Paired mutations in a nanobody designed against a calcineurin-like phosphoesterase domain-containing protein

A surface that mixes aromatic and aliphatic side chains with charged ones poses a chemical problem: a binder has to cover the nonpolar groups without leaving nearby charges deprived of both water and a partner. The site considered here, formed by helices and adjoining loops of a calcineurin-like phosphoesterase domain-containing protein, was such a surface, and the binder was a nanobody. All structures and binding effects described below were computed rather than measured.

Target sequence: MEGKRVIWFLGDVHGRFDHVIRLVKLHRPEAVVFLGDLECSLPLDMILRPIFDITEIWFIHGNHDSGFPAYWHNLYGCGLAERSLHGRVVEIAGYRIAGLGGTFESQVWLPGSPDTGIQSYADYLDRLAIRPQHEDIVATKKQHALSAIYPDDYFTLAMERADILICHEAPSCHPHGYSEIDELAQAMGAKMVVHGHHHDSLDYRSEWPRLGFEAHGVAFRSIMAIDGSVIN

Starting nanobody: QWQLVESGGGLVQAGGSLRLSCTASGFTSPPQLMGWYRQTAGNEREWVAFIMRRGSTIYADSVKGRFTISRDNAKNTVYLQMNSLKPEDTAVYYCATVDLDTDDLLSWGQGTPVTVSS

The predicted pose of the binder on its target:
Amino acid sequence: MEGKRVIWFLGDVHGRFDHVIRLVKLHRPEAVVFLGDLECSLPLDMILRPIFDITEIWFIHGNHDSGFPAYWHNLYGCGLAERSLHGRVVEIAGYRIAGLGGTFESQVWLPGSPDTGIQSYADYLDRLAIRPQHEDIVATKKQHALSAIYPDDYFTLAMERADILICHEAPSCHPHGYSEIDELAQAMGAKMVVHGHHHDSLDYRSEWPRLGFEAHGVAFRSIMAIDGSVIN
Amino acid sequence: QWQLVESGGGLVQAGGSLRLSCTASGFTSPPQLMGWYRQTAGNEREWVAFIMRRGSTIYADSVKGRFTISRDNAKNTVYLQMNSLKPEDTAVYYCATVDLDTDDLLSWGQGTPVTVSS
């Protein structure tokens, strides 16, 4: 019961928030953390206004949140923009929680691929400025690259301590995950990693001894409490 | 007890190269994150480059393209290959790692001085 009311991790909601609002009103958790792919058609602070006085709202972005300028603006241009955990460690309900939003992308940094030399969004913009391209193509590339994982954000986190790492990408225990997420959690001393993106909730318990942390995936529009239980 | 021991510093002319080494001992397993800081007289230490156990790297803008960090996990050793050295690179170079046993983020070596003459 107590763990169910502390912190909730919210899997890829893809524009649907009514289940979150209903369950928060019913159970009154101390905090909720979106794991990316919110796809906000309205400013997030307008969408979640009914629960402002019930719970602390936190998020990371996913790759779909930079798919359109409106989605990004509705997330980072609204009154909840300061509640992004991306590239930060914040104390939430007594836990140090780190966030790494977005996805590894070949135009920036894709593990196993040749080094691009890009370490930040500013570096990416400098790279785009080298070649003449149509302005609409450049604008689209700038937009999509907002949700890429940059080495600057990754290594800023790696030099901090956390109890829990939330990320959109999965650790290596997922068939499409990355050992770079493992290494980040291990460098931070995190004992739990919670991820979204893949819309599944595979059972990683046999992998936990090898990883050195509890890995959890939160399924499409699902809610997992910090104790590992699913909220219905 | 673990230790970080740097070596390879010295005097070099501008445009030259040096290779720094840092050997970690006393660890039960190789540190996950290792890297280099440097410090000039009268200034705070600044980070230079870091490397994860599996080889992911990051460089400070002032050294990117000129310095290369690498590691040999079998020897618990991290290297900094410094090419195209400038007088501005003159500093004491410190090996560093994240120390999960304390609240301090980093454990430090003794430092190895590097002087780049014009």

Residues were numbered sequentially along each chain, without an antibody numbering scheme. In the starting model, binder L33 in CDR1 and F50, M52 and I58 in CDR2 surrounded target F155. Binder Q32 and R54 lay along the target helix bearing E183, CDR3 reached the loop at target R161, and framework K64 formed a salt bridge with target D123. Each round applied binder mutations to the best design so far, called the reference, and was judged against it.

Round 1 introduced I58->F/T102->G, and the predicted effect was strongly negative. In the reference, binder I58 rested against target Q119, P151, D152 and F155, while T102 in CDR3 made a backbone hydrogen bond to target R161. The variant could not be placed reliably on the target, so its contacts were unknown. A bulkier ring and a more flexible loop were both possible burdens, but this pair could not separate them.

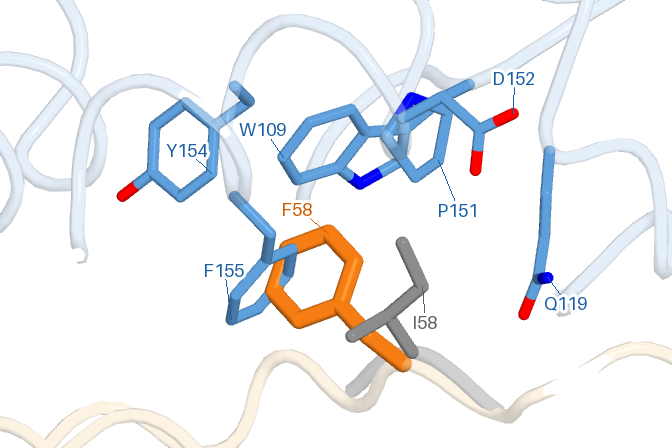
Binder I58->F overlaid on the reference pose, with the old side chain in gray, the new one in orange and target residues, including Q119, P151, D152 and F155, in blue. Dashes in these pictures mark polar contacts in a single prediction; some don't hold up in repeat predictions, and the text doesn't count them.

In round 2, L33->Y/F50->I underperformed in silico by a wide margin. Binder L33 had touched target F155 and A158, and binder F50 had covered target F155 and M159. No dependable binding geometry emerged for the variant. Adding a large, hydroxyl-bearing ring at one position while removing a ring from the other may have spoiled the fit to this nonpolar helix face.

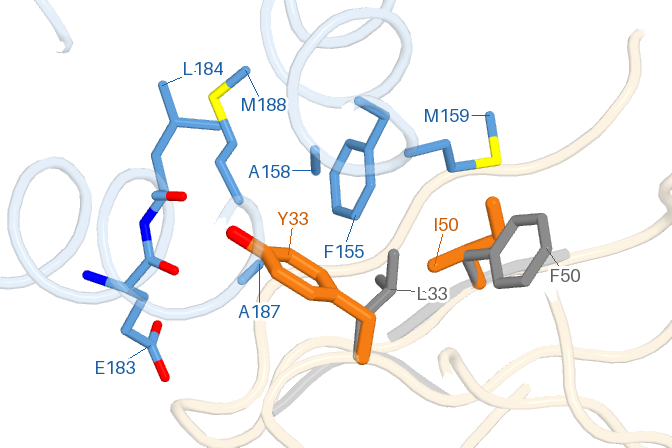
Binder L33->Y/F50->I overlaid on the reference pose near target F155, A158 and M159.

Round 3 tested S56->A/L100->P, which outperformed the starting design in silico and became the reference. In CDR2, S56 had only grazed target W109, F155 and E180, whereas A56 settled against the two aromatic rings, plausibly because a methyl group is easier to bury than a hydroxyl. In CDR3, L100 had leaned on target R161 and G189, and P100 instead made a backbone hydrogen bond to R161. Proline may have steadied the loop, although neither mutation could be credited alone.

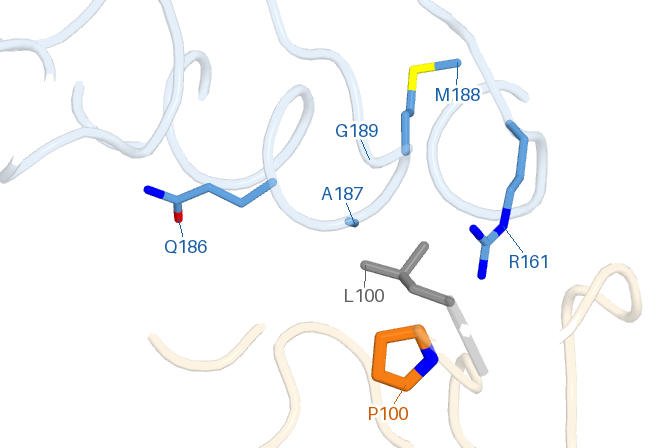
Binder L100->P beside target R161, A187 and G189.

The predicted effect of Q32->R/F50->V in round 4 was large and negative. Binder Q32 had lain against target E183, Q186 and A187 and hydrogen-bonded to Q186, while binder F50 had met target F155 and M159. The modelled complex was too uncertain to show whether arginine reached the nearby carboxylate. Valine was probably too short to replace the phenyl ring, though the long, charged arginine could also have interfered.

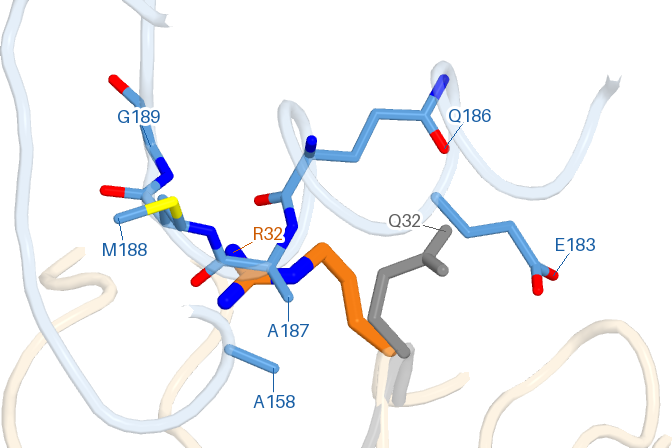
Binder Q32->R overlaid on the reference pose near target E183, Q186 and A187.

Round 5 combined Q32->I/I58->F; the predicted effect was neutral, and the reference was kept. Binder I32 stayed against target Q186 and A187 but gave up the hydrogen bond and the contact with E183. Binder F58 met the same target residues as isoleucine had, and binder L33 lost touch with target A158. A ring could apparently fit at position 58, which shifted suspicion for round 1 toward T102->G, although the background had since changed.

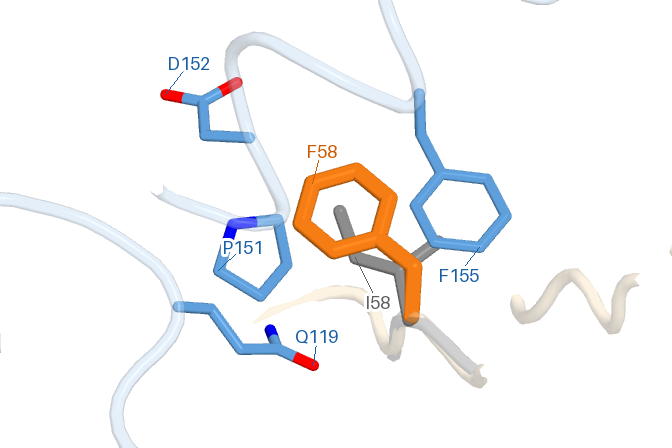
Binder I58->F among target Q119, P151, D152 and F155.

With R54->N/I58->Q, the round 6 variant underperformed severely in silico. Binder R54 had stretched along target S179 and E183, with a hydrogen bond to the former and a backbone hydrogen bond to the latter. The variant had no trustworthy placement. Asparagine may have lacked the reach of arginine, and glutamine would have brought a polar amide to the place where binder I58 had covered target P151 and F155.

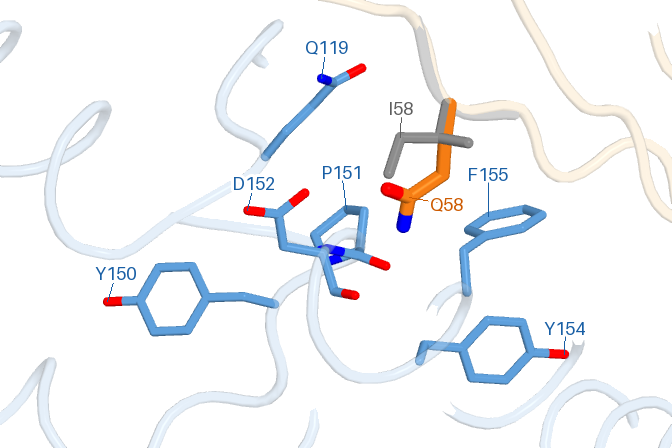
Binder I58->Q overlaid on the reference pose near target Q119, P151, D152 and F155.

Round 7 made V98->N/T102->S in CDR3. The predicted effect was positive, and both mutations were carried forward. Binder V98 had scarcely reached target A158 and A187, whereas N98 hydrogen-bonded to the backbone of A187. Carbonyls near the end of a helix often lack partners, which an amide side chain can supply. Binder S102 only brushed target R161, losing the backbone bond made by threonine, but binder D104 gained one to the same arginine. The benefit may therefore have involved a rearrangement of the loop.

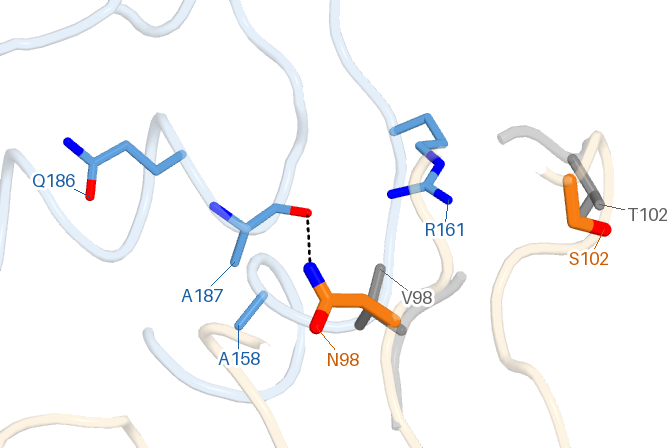
Binder V98->N/T102->S with target A158, R161, Q186 and A187.

In round 8, M52->N/R54->Y had a strongly negative predicted effect. Binder M52 had nestled against target Y154, F155 and E183, next to the contacts of binder R54 with target S179 and E183. New contacts could not be assigned with confidence. Both original side chains were long and flexible, and a short amide and a rigid ring probably followed this surface less well.

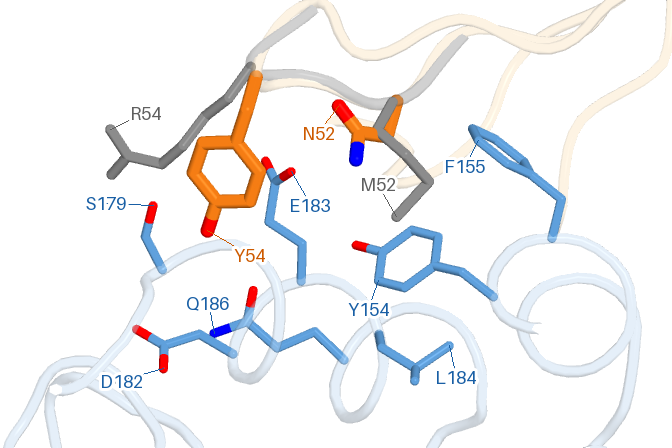
Binder M52->N/R54->Y overlaid on the reference pose near target Y154, F155, S179 and E183.

Round 9 introduced R54->S/I58->G, which greatly underperformed the reference in silico. Binder S54 kept the backbone hydrogen bond to target E183 and added another bond to it, but lost the packing along S179 and E183. Binder G58 made only glancing contact with target Q119 and F155. In the framework, K64 lost its bond to the backbone of target G117, while W47 gained contact with target M159. The new interactions apparently did not repay the loss of two substantial side chains.

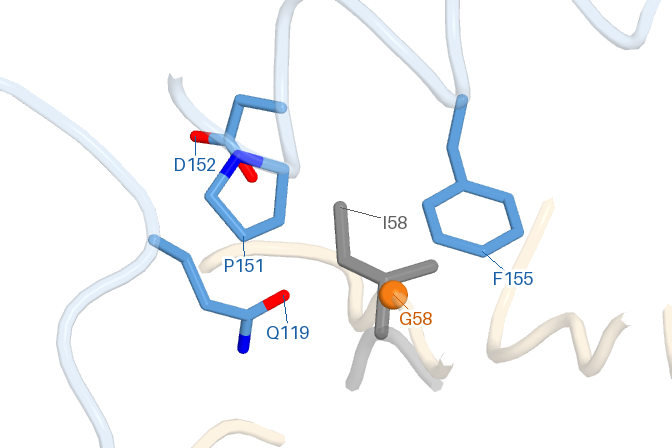
Binder I58->G facing target Q119, P151, D152 and F155.

Round 10 paired Q32->I/D99->N, and the variant outperformed the reference in silico and replaced it. Binder I32 again lay against target Q186 and A187 without the hydrogen bond of glutamine. In CDR3, D99 had made a backbone hydrogen bond to target R161, which N99 hardly touched. These contacts did not explain the gain. Since Q32->I had been part of a neutral pair in round 5, removing the charge at position 99 may have mattered, but no variant isolated it.

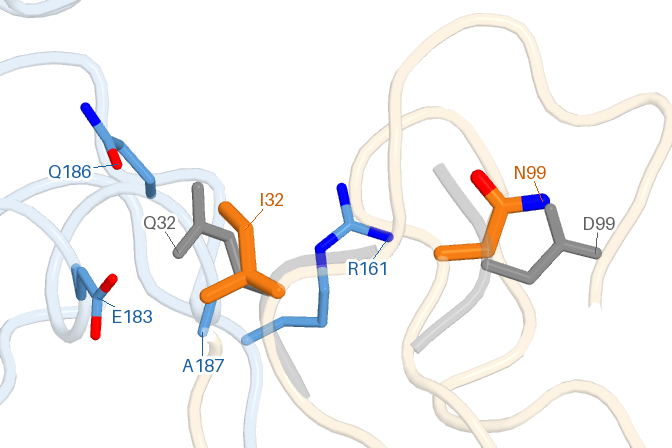
Binder Q32->I/D99->N with target R161, E183, Q186 and A187.

In round 11, N98->V/P100->L restored two starting residues with essentially no predicted effect, leaving the reference in place. Binder V98 lost the hydrogen bond to target A187, and binder L100 exchanged the backbone bond to target R161 for contact with G189. Binder L105 also came against target M159. Nonpolar contact may have offset the lost bonds, or the earlier gains may have owed more to binder A56 and S102.

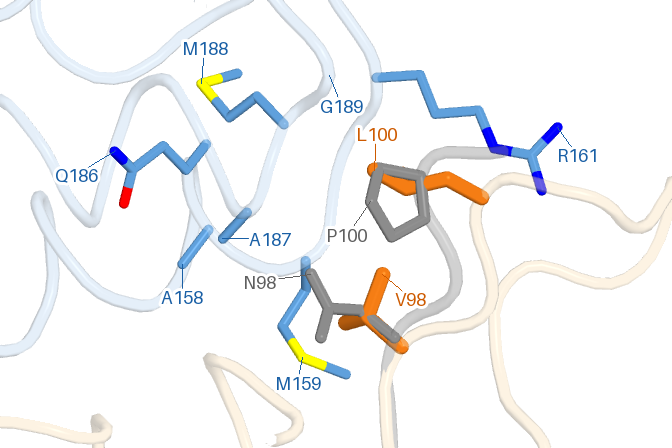
Binder N98->V/P100->L near target M159, R161, A187 and G189.

Round 12 tested M52->Y/I58->G, and the variant underperformed heavily in silico. Both positions had bordered target F155, with binder M52 also touching target Y154 and E183. The variant's orientation on the target was uncertain. Tyrosine may have crowded the space that methionine filled, but glycine at position 58 had also accompanied the large loss in round 9 and might have been sufficient.

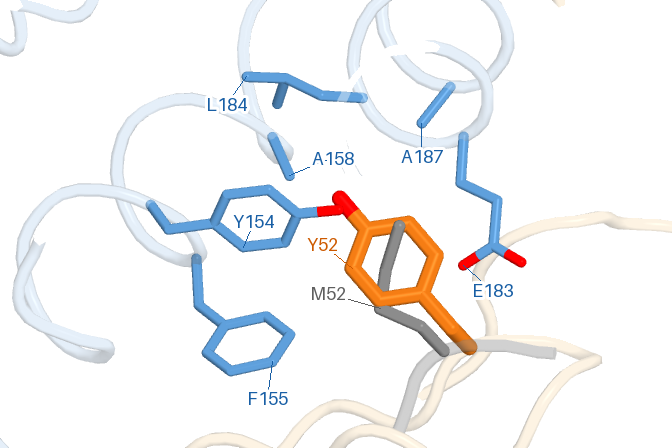
Binder M52->Y beside target Y154, F155 and E183.

For M52->K/R53->Y in round 13, the predicted effect was sharply negative. Binder K52 still lay against target Y154 and F155, and it added a hydrogen bond to Y154 and a salt bridge to E183. Binder R53 had only skimmed target E183, and Y53 found no lasting partner. Meanwhile, binder R54 lost its contact with target S179 and its backbone bond to E183, and binder A56 parted from target W109. The salt bridge was perhaps outweighed by the cost of burying a charge and disturbing CDR2.

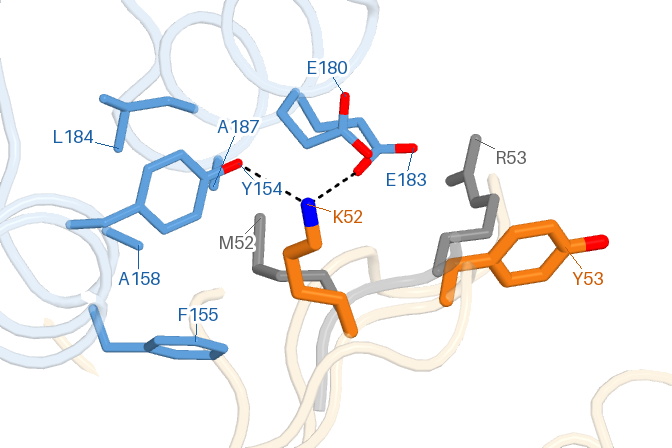
Binder M52->K/R53->Y with target Y154, F155, E180 and E183.

Round 14 introduced L33->F/N98->M, which underperformed in silico. Binder L33 had contacted target F155, A158 and M159, and F33 no longer met A158. Binder M98 touched target M159, giving up the packing and hydrogen bond that asparagine had made at target A187. Larger hydrophobic side chains thus brought no benefit here, possibly because leucine fitted more closely beside the small alanine.

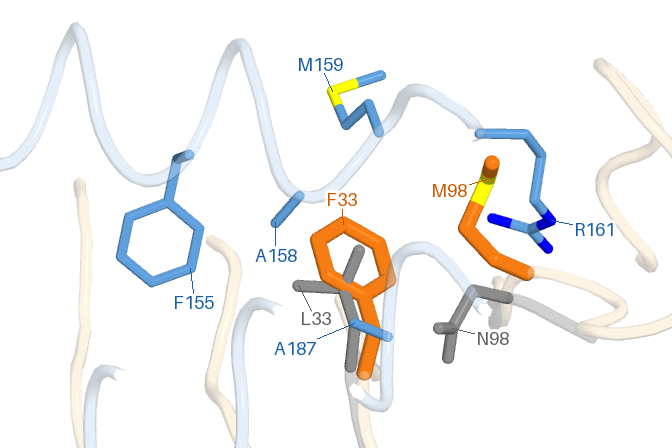
Binder L33->F/N98->M near target F155, A158, M159 and A187.

In round 15, I32->V/R54->K roughly matched the reference in silico and was not retained. Binder V32 kept target A187 as a neighbor and touched E183 in place of Q186. Binder K54 reproduced the packing of arginine along target S179 and E183, as well as its backbone bond. Taken with the asparagine, tyrosine and serine variants, this suggested that a long, positively charged side chain suited this position beside an acidic residue.

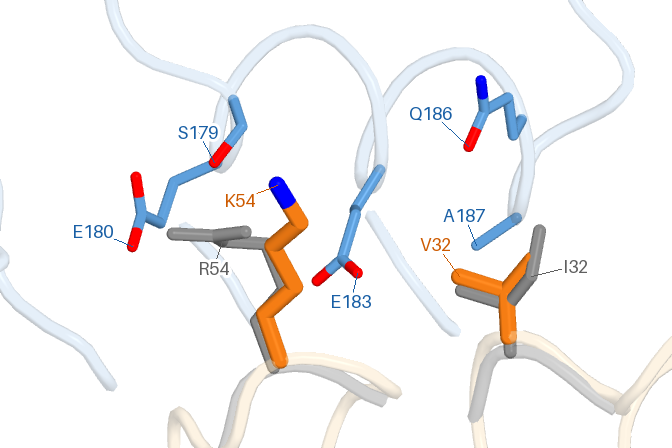
Binder I32->V/R54->K along target S179, E183, Q186 and A187.

Round 16 made I58->P/Y59->K in CDR2, with a large negative predicted effect. Binder P58 retained target Q119 and F155 but lost P151 and D152, while binder K59 preserved the backbone hydrogen bond from position 59 to target Q119. Further along the loop, binder R54 lost its hold on target S179 and E183. Proline may have distorted the strand and displaced the loop, although a contribution from lysine could not be excluded.

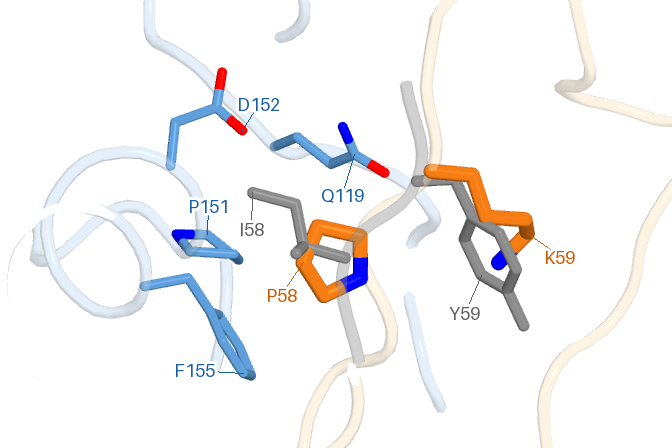
Binder I58->P/Y59->K with target Q119, P151, D152 and F155.

Round 17 tested A56->V/Y59->F, which performed about as well as the reference in silico and was not adopted. Binder V56 sat against target W109 and F155 as alanine had, and binder F59 kept the backbone bond to target Q119, an interaction that needs no tyrosine hydroxyl. Binder I58 lost contact with target P151 at no evident net cost.

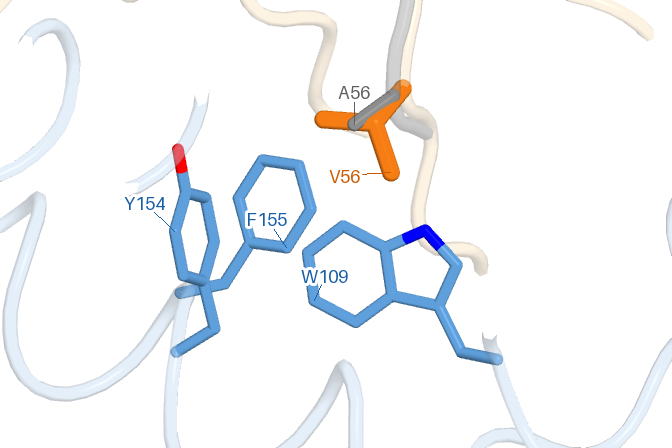
Binder A56->V beside target W109, Y154 and F155.

The best design overall was that of round 10, carrying Q32->I/S56->A/V98->N/D99->N/L100->P/T102->S. It far outperformed the starting nanobody in silico, and its interface was predicted with confidence.

Final nanobody: QWQLVESGGGLVQAGGSLRLSCTASGFTSPPILMGWYRQTAGNEREWVAFIMRRGATIYADSVKGRFTISRDNAKNTVYLQMNSLKPEDTAVYYCATNNPDSDDLLSWGQGTPVTVSS

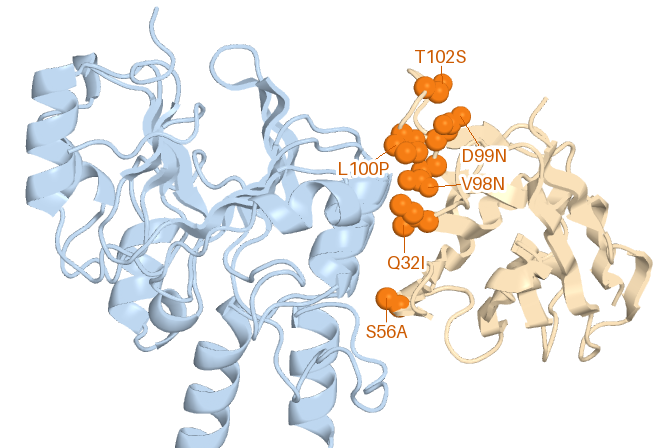
The final complex, with the target in pale blue, the binder in pale orange and side chains that differ from the start as orange spheres.

The predictions favored a close-fitting nonpolar cover for target F155 and its neighbors, built from binder L33, F50, M52, A56 and I58. Leucine at 33, an aromatic ring at 50 and flexible methionine at 52 were never bettered. Position 56 accommodated alanine or valine against target W109, and position 58 accepted the hydrophobic bulk of isoleucine or phenylalanine. Around this center, the models favored arginine or lysine at binder position 54 along target S179 and E183, and accepted isoleucine or valine at binder position 32 against target A187.

At the edges, binder Y59 bonded through its backbone to target Q119, and binder K64, which was never varied, paired with target D123. The favored CDR3 had an uncharged residue at 99, N98 bonded to target A187, and backbone bonds from P100 and S102 to target R161, although positions 98 and 100 could be reverted together. With the caveat that all mutations came in pairs, the predictions argued against smaller aliphatic residues at binder position 50, rings at 33 or 52, polar or charged residues at 52, short or aromatic residues at 54, and glycine, proline or glutamine at 58. They also disfavored gaining a hydrogen bond or salt bridge at the expense of CDR2 packing.